# Mutating a nanobody against PTS fructose transporter subunit IIB

The target is PTS fructose transporter subunit IIB from Bacillaceae: MKQFKVLSICGSGTVTSTMVAEKVKEEMALRGISLTTNTGKPTEALSLAQTGQYDVVVHTSPLPEGDYGIPRISSISCLTGIGEEEFFDEVEETLKSLS

The starting nanobody, numbered sequentially along its chain, is: QVQLVESGGGLVQAGDSLRLSCAASGRISIVLIFAWFRQAPGKEREFVAAIGWRRGRTYYADSVRGRFTISKDNAKNTVNLRMNSLKSEDTAIYYCAATSEYDLYLIGRPSLYDYWGQGTQVTVSS

In silico complex, binder last:
């Protein structure tokens, strides 16, 4: 069973990025997808992505330009509560395509 | 990284139909959205349509809704734009674009897209 690695990036602080990471982990588990999460700030996002340790970035804030090498998916719906199902659907399909 | 090659442009009469194709190669696995943009002489690039690569959801500019259809073929790594009821205002260079970032609020913005084709000319004569 593959366990995916997700990087959660938020500009507004550790609480927000942790909340998003936990929502993603819990919802993917309900869909039969195992993952671990780490959190970070926008200024770290490119360098963290380039370590090769992550499969996808989820983010509530704009990301610096650069070659991330992995997909990036806006998680703003986790803050607004609007469109969360579409966000989780996109995360699920993206992770499944990486298997 | 990702290379995009458009084809299918040409000269047509108003009211005609035309089908554009975009062939993608390279690291397709990271691409989440494909789109078509167009640029008439002296104007900025304008969003036409987009499609989510995984789930196939489509988005259209108001000026083309009901006339243009974007579609995909994941097995062939192609994205197509069927253009019906063409008007002289549709005359432009049409560009295929792709991004590894999924953000529906920015889907119509050229700055979201990391990869661009060289474009194909569509000319609609009245």
């Amino acid at each position: 069973m593959k366990q995916f690695k997700v990087l959660s990036i938020c500009g507004s602080g550790t609480v927000t990025s942790t909340m998003v990471a936990e929502k993603v982990k819990e919802e993917m588990a309900l869909r039969g997808i195992s993952l671990t999460t780490n959190t970070g700030k926008p200024t770290e996002a490119l360098s963290l992505a380039q370590t090769g340790q992550y499969d996808v970035v989820v983010h509530t804030s704009p990301l610096p330009e650069g070659d991330y090498g992995i997909p990036r998916i806006s998680s703003i719906s986790c803050l607004t509560g609007i469109g969360e199902e579409e966000f989780f659907d996109e995360v699920e399909e993206t992770l499944k395509s990486l298997s | 990284q990702v290379q995009l090659v458009e084809s299918g442009g040409g000269l047509v009469q108003a009211g005609d139909s035309l089908r554009l194709s975009c062939a993608a190669s390279g690291r397709i696995s990271i691409v989440l959205i494909f789109a078509w943009f167009r640029q008439a002489p002296g104007k900025e690039r304008e969003f036409v349509a987009a499609i989510g690569w995984r789930r196939g959801r489509t988005y259209y500019a108001d000026s083309v809704r009901g006339r243009f259809t974007i579609s995909k073929d994941n097995a062939k790594n192609t994205v197509n734009l069927r253009m019906n009821s063409l008007k002289s205002e549709d005359t432009a260079i049409y560009y295929c674009a792709a991004t590894s970032e999924y953000d529906l609020y920015l889907i119509g913005r050229p700055s979201l897209y990391d990869y661009w084709g060289q474009g194909t000319q569509v000319t609609v004569s009245s």

All structures and changes in binding described here are computed predictions, and none has been measured.

1. What does E101D/L106G/P110E, all in CDR3, do to the starting design? The variant underperforms in silico, and the start remains the best design so far. Binder Asp101, a methylene shorter than glutamate, still hydrogen-bonds to target His59 and lies against target Arg72, but loses the salt bridge to that arginine. Binder Gln1 also loses its hydrogen bond to target Asp67. Positions 106 and 110 have no lasting target contact before or after, though they could affect loop shape, so the cause remains open.

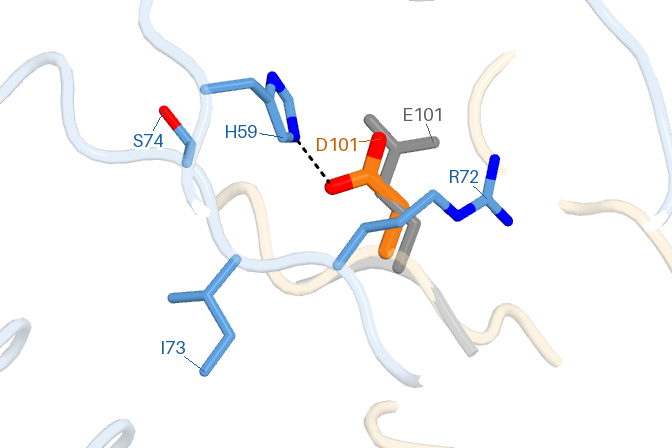
E101D beside target His59, Arg72, Ile73 and Ser74, with the old side chain gray, the new one orange and target residues blue. Here and below, any dashes link polar atoms that lie close in one sampled model; the text follows the consensus of the predictions, so the two can differ.

2. How does I30G/R54A/Y102R, with a mutation in each CDR, compare? It underperforms the start by a wide margin in silico and is dropped. No reliable complex is predicted, so only the old contacts offer clues. Binder Tyr102 pairs its backbone with target Arg72 and Ser74, rests against Ile73 and Glu90, and hydrogen-bonds to Glu86. Binder Arg54 reaches target Glu93 and Ser97, while Ile30 only grazes the target. Losing both the aromatic ring and the long arginine plausibly removes much of the fit.

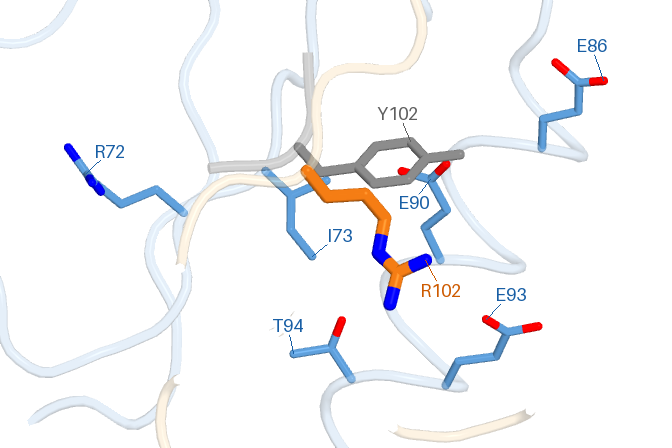
Y102R with target Arg72, Ile73, Glu86, Glu90, Glu93 and Thr94.

3. What follows from R57K in CDR2 with S100A/Y105D in CDR3? This variant outperforms the start in silico and becomes the best design so far, carrying all three mutations forward. Binder Lys57 keeps the salt bridge to target Glu86, with less packing. Ala100 gives up the serine's side-chain hydrogen bond to target Arg72 but retains the backbone bond, and Asp105 only brushes target Ile76, where tyrosine sat snugly. These losses do not explain the gain, but they suggest that the Ser100 hydroxyl is dispensable.

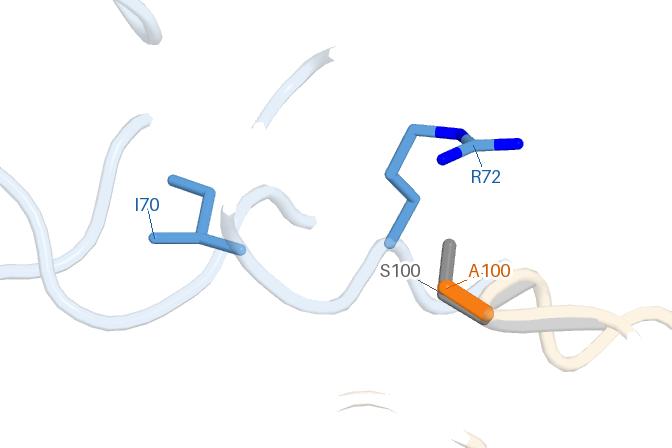
S100A with target Ile70 and Arg72.

4. How does the design respond to L32Y in CDR1 with A100G/D103L in CDR3? In silico it falls far short, underperforming the step 3 design, which stays. The variant cannot be placed on the target with confidence. Binder Leu32 normally nestles against target Pro71 and Ile73, where tyrosine may be too bulky. Glycine could loosen the binder backbone that bonds to target Arg72, and Leu103 puts a hydrocarbon where aspartate meets the polar target Ser74. Any of these could contribute.

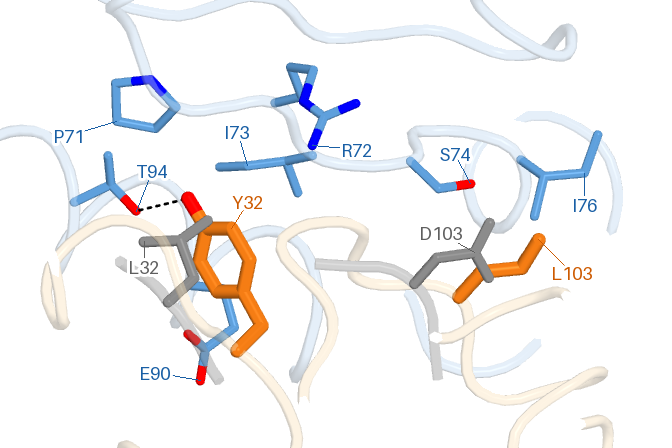
L32Y and D103L with target Pro71, Arg72, Ile73, Ser74, Ile76 and Thr94.

5. What happens with R27F/R54Y/L104M/D114F, spread across the CDRs? The result underperforms heavily in silico and is not kept. In the best design so far, binder Arg27 forms a salt bridge with target Asp67, and binder Asp114 forms one with target Arg72. Phenylalanine can make neither. The binder's Arg54 contact with target Ser97 and its Leu104 contact with Glu86 are also at stake. With no trustworthy pose, the loss of charge pairing is only a likely explanation.

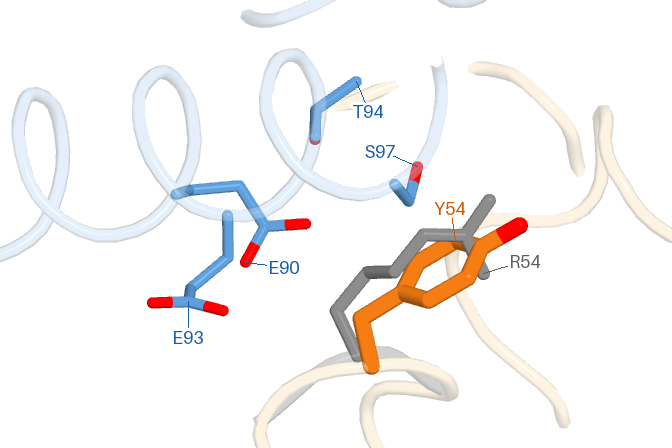
R54Y, laid onto the earlier design's pose, with target Glu90, Glu93, Thr94 and Ser97.

6. Where does R55K/A100Y, in CDR2 and CDR3, leave the design? It underperforms sharply in silico, with no dependable docking, and is discarded. Binder Arg55 lies along an acidic target helix, touching Asp89, Glu90 and Glu93 and forming salt bridges with Glu86 and Glu90. Lysine keeps the charge but lacks the broad guanidinium group suited to spanning carboxylates. Binder Tyr100 may also crowd the backbone pairing with target Arg72, and this step cannot separate the two effects.

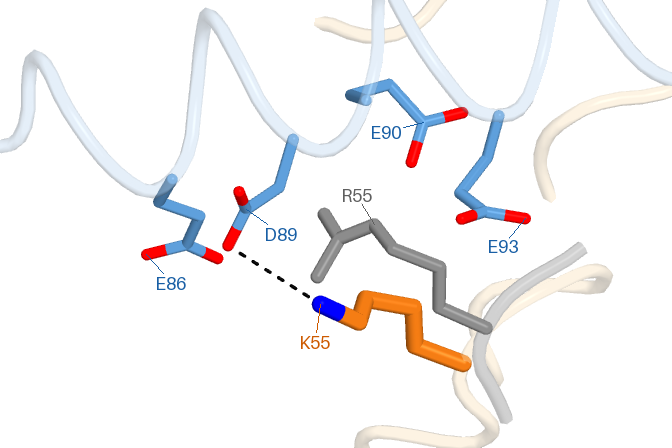
R55K with target Glu86, Asp89, Glu90 and Glu93.

7. What about A100Y/Y102D, both in CDR3? Here the design underperforms greatly in silico, and both mutations are set aside. The model finds no convincing arrangement. Both binder positions normally hydrogen-bond through their backbones to the target strand at Arg72. Aspartate at 102 removes the ring that covers target Ile73 and could bring negative charge near Glu86 and Glu90. That is a plausible mismatch, although Tyr100, shared with step 6, is also suspect.

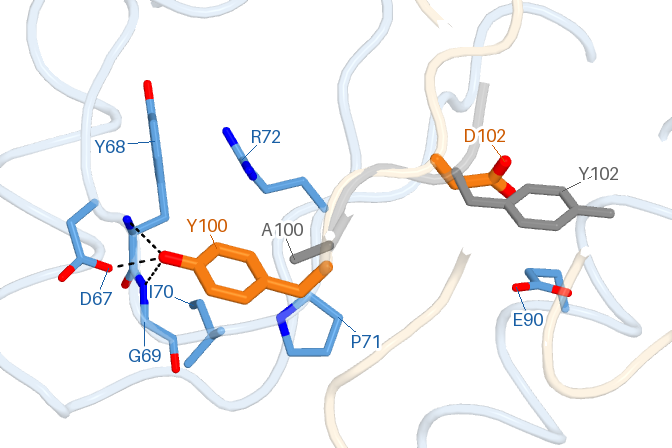
A100Y and Y102D with target Asp67, Gly69, Ile70, Pro71, Arg72 and Glu90.

8. How does K57L/L104V, in CDR2 and CDR3, fare? It underperforms in silico, so the step 3 design stands. Both binder positions lose touch with target Glu86. Leucine cannot reproduce the Lys57 salt bridge, and valine, shorter than Leu104, no longer rests against the glutamate. The reduced coverage of this helix residue probably accounts for the setback, though neither mutation is tested alone.

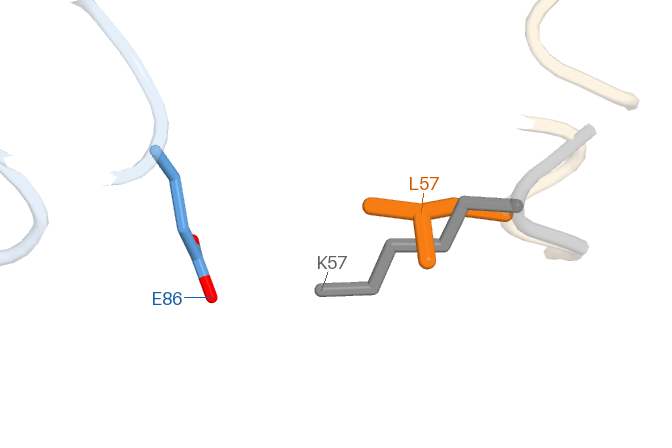
K57L with target Glu86.

9. What is the effect of L32R in CDR1 with Y102F in CDR3? The pair strongly underperforms in silico and is rejected. Binder Phe102 preserves the backbone pairing and the packing against target Ile73 and Glu90, but has no hydroxyl to bond with Glu86. Binder Arg32 keeps target Pro71 and gains a hydrogen bond to Thr94, yet loses Ile73. Elsewhere, binder Tyr59 gains a hydrogen bond to target Glu86, while Arg54 loses its bond to Ser97 and Arg55 its packing against Glu90. The new polar bonds apparently do not make up for what is lost.

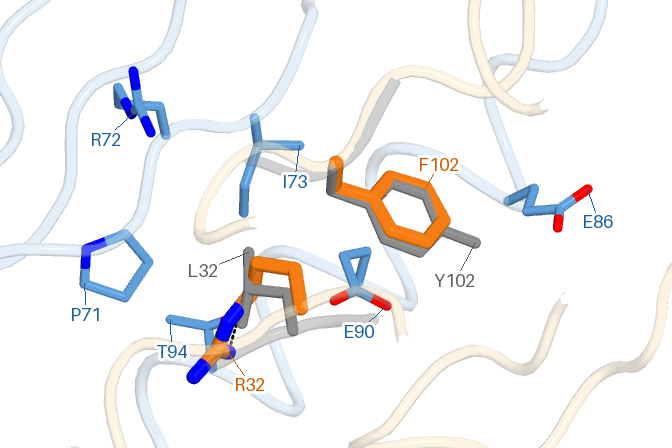
Y102F and L32R with target Pro71, Arg72, Ile73, Glu86, Glu90 and Thr94.

10. What comes of R54Y/E101R, in CDR2 and CDR3? A large drop follows, with the variant underperforming in silico and the best design so far unchanged. Binder Tyr54 still hydrogen-bonds to target Ser97 but no longer touches Glu93. Binder Arg101 loses the hydrogen bond to target His59 and places a positive charge beside target Arg72, where glutamate made a salt bridge. Repulsion is a likely contributor, although the change at 54 may add to it.

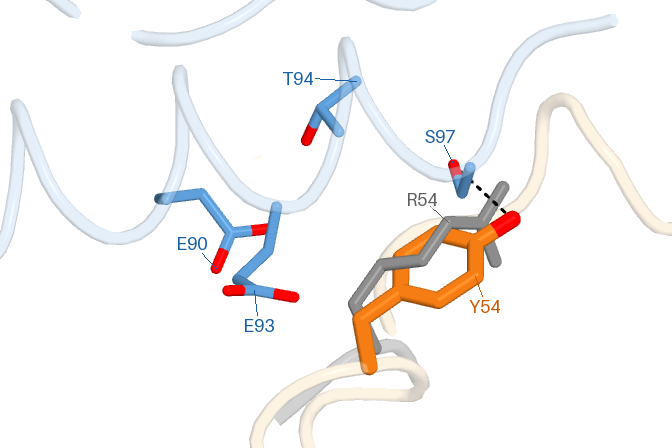
R54Y with target Glu90, Glu93, Thr94 and Ser97.

11. How does R27H/R55G/E101S/D105Q, which touches every CDR, turn out? It underperforms severely in silico and goes no further. Binder Gly55 has no side chain to pair with target Glu86 and Glu90, leaving only faint contact with Glu93. Binder His27 loses the salt bridge to target Asp67 and merely skims Gly69. Ser101 trades the glutamate's contacts for a hydrogen bond to target Arg72, and Gln105 stays marginal at target Ile76. The lost arginine contacts, especially along the acidic helix, seem the likeliest cause.

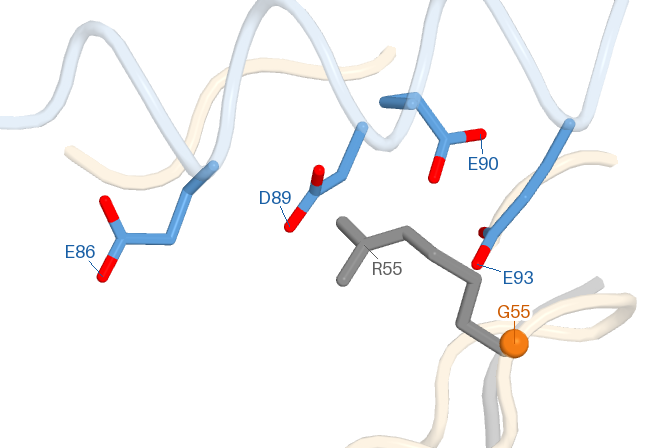
R55G with target Glu86, Asp89, Glu90 and Glu93.

12. What does I30P in CDR1 do alongside Y102T/L104T in CDR3? The combination underperforms markedly in silico and is abandoned, having yielded no credible complex. Threonine is probably too short to replace binder Tyr102 against target Ile73 and Glu90, or binder Leu104 against Glu86. Binder Ile30 only lightly meets the target loop from Gly69 to Pro71, but proline restricts the backbone and could reshape CDR1.

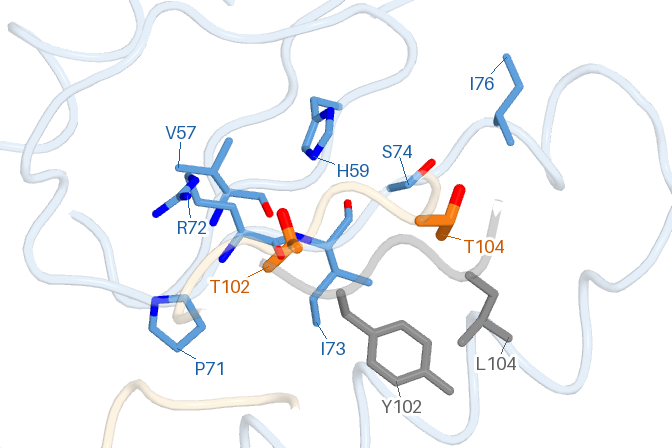
Y102T and L104T, laid onto the earlier design's pose, with target Val57, His59, Pro71, Arg72, Ile73, Ser74 and Ile76.

13. How does L32N/R54Y/Y59F/E101M, spanning the CDRs, compare with the best design so far? It underperforms by a long way in silico, and none of it is retained. Its pose is too uncertain to read. Binder Asn32 would offer a polar amide to the nonpolar target Pro71 and Ile73, and Met101 cannot form the glutamate's salt bridge to target Arg72. Binder Arg54 is again replaced, while Tyr59 has only slight contact with target Glu86 to lose. The mismatch at 32 is one reasonable explanation among several.

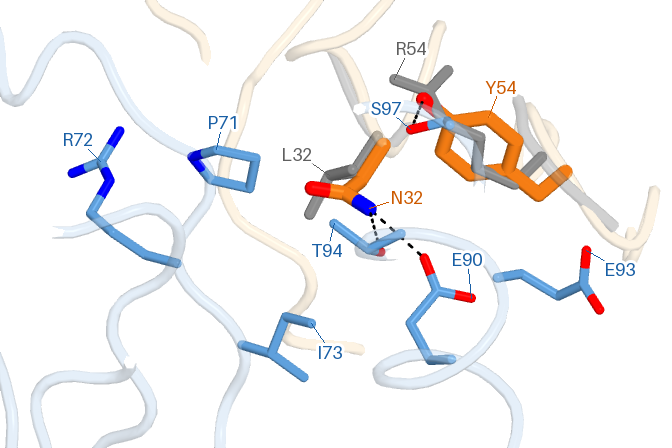
L32N and R54Y with target Pro71, Arg72, Ile73, Glu90, Glu93, Thr94 and Ser97.

14. What results from E101Q/D114E, both in CDR3? The pair outperforms the step 3 design in silico, and both mutations join the best design so far. Binder Gln101 still lies against target Arg72, although the salt bridge and the hydrogen bond to target His59 are gone. Binder Glu114 maintains the aspartate's salt bridge to Arg72 with a longer side chain. The contacts do not explain the improvement, but they suggest that 101 need not be acidic when 114 supplies the charge.

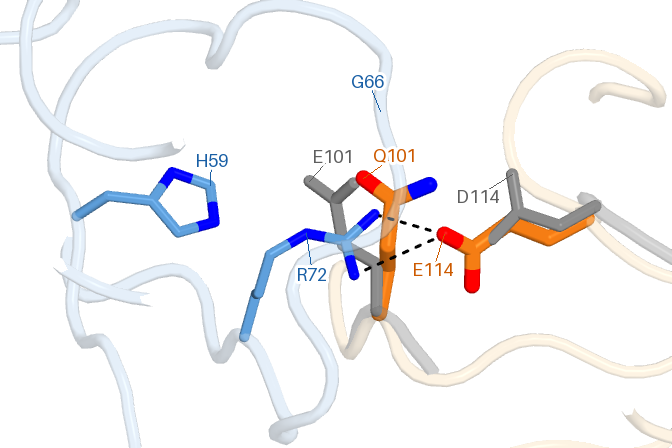
E101Q and D114E with target His59, Gly66 and Arg72.

15. What happens when R27K/R55G, in CDR1 and CDR2, is applied? The variant substantially underperforms in silico, leaving the step 14 design in place. In that design binder Arg27 hydrogen-bonds to the backbone of target Gly69, and lysine does the same. Binder Gly55, however, gives up the salt bridges to target Glu86 and Glu90 and most contact with their helix. Binder Tyr102 also loses its hydrogen bond to Glu86. As in step 11, the contacts point to the missing Arg55, though it is never changed alone.

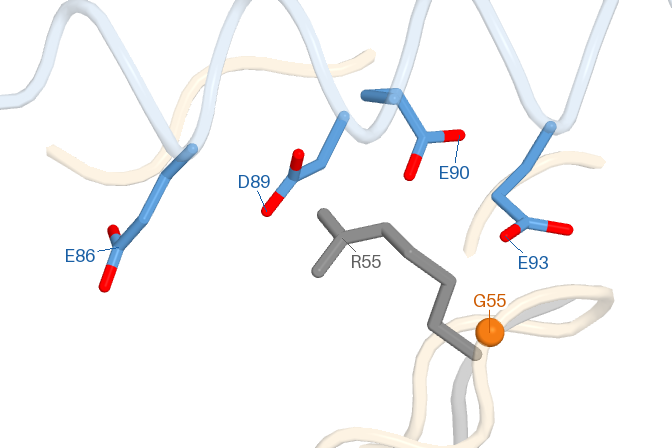
R55G with target Glu86, Asp89, Glu90 and Glu93.

16. What does I33L in CDR1 bring together with A100Q/D105F/P110V in CDR3? This variant outperforms the step 14 design in silico, and all four mutations are kept. Binder Phe105 settles against target Ile76 and Ile82, a hydrophobic patch that aspartate left uncovered. Gln100 preserves the backbone bond to target Arg72, while Leu33 and Val110 make no lasting target contact. Binder Ile30 now rests against target Gly69 and Ile70, and Arg27 exchanges its Gly69 bond for a salt bridge to Asp67. The added nonpolar contact plausibly helps, but no single mutation can take the credit.

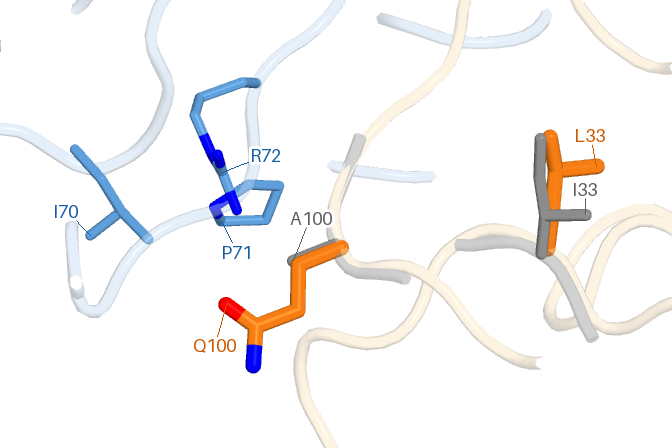
A100Q and I33L with target Ile70, Pro71 and Arg72.

The step 16 design is the best overall. It carries I33L/R57K/S100Q/E101Q/Y105F/P110V/D114E relative to the start, which it far outperforms in silico, and its interface is predicted with confidence.

Its sequence is: QVQLVESGGGLVQAGDSLRLSCAASGRISIVLLFAWFRQAPGKEREFVAAIGWRRGKTYYADSVRGRFTISKDNAKNTVNLRMNSLKSEDTAIYYCAATQQYDLFLIGRVSLYEYWGQGTQVTVSS

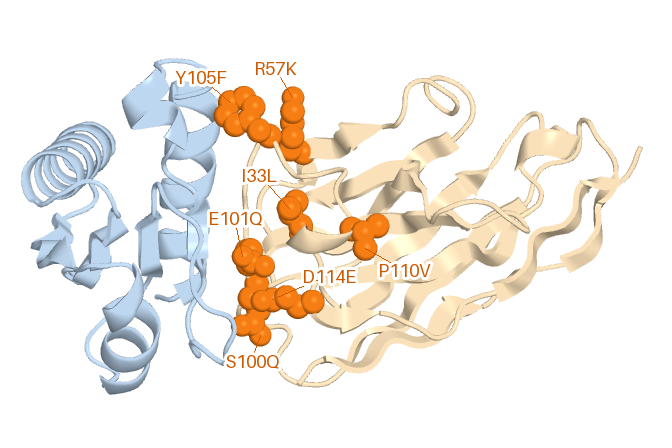
The final complex, with the target pale blue, the binder pale orange and the side chains that differ from the start as orange spheres.

The predictions favor a CDR3 whose backbone pairs with the target strand at Arg72 and Ser74, through binder positions 100 and 102. Tyrosine suits 102, with a ring for target Ile73 and Glu90 and a hydroxyl for Glu86. Position 100 accepts serine, alanine or glutamine. Target Arg72 is well served by an acid at binder 114 with glutamine at 101, and target Ser74 by binder Asp103.

Along the target's acidic helix, the predictions favor arginine at binder 55 for Glu86 and Glu90, and at 54 for Ser97, with binder Tyr59 and Leu104 also meeting Glu86. Binder Arg27 complements target Asp67. Nonpolar side chains suit the remaining patches: binder Ile30 on the target's Gly69 to Pro71 loop, Leu32 on Pro71 and Ile73, and Phe105 on Ile76 and Ile82.

The predictions disfavor replacing binder Tyr102, Arg54 or Arg55, putting polar or bulky residues at 32, using glycine or tyrosine at 100, shortening Leu104, and placing positive charge at 101 beside target Arg72. Because every step combines mutations, these preferences are inferred from patterns across the variants.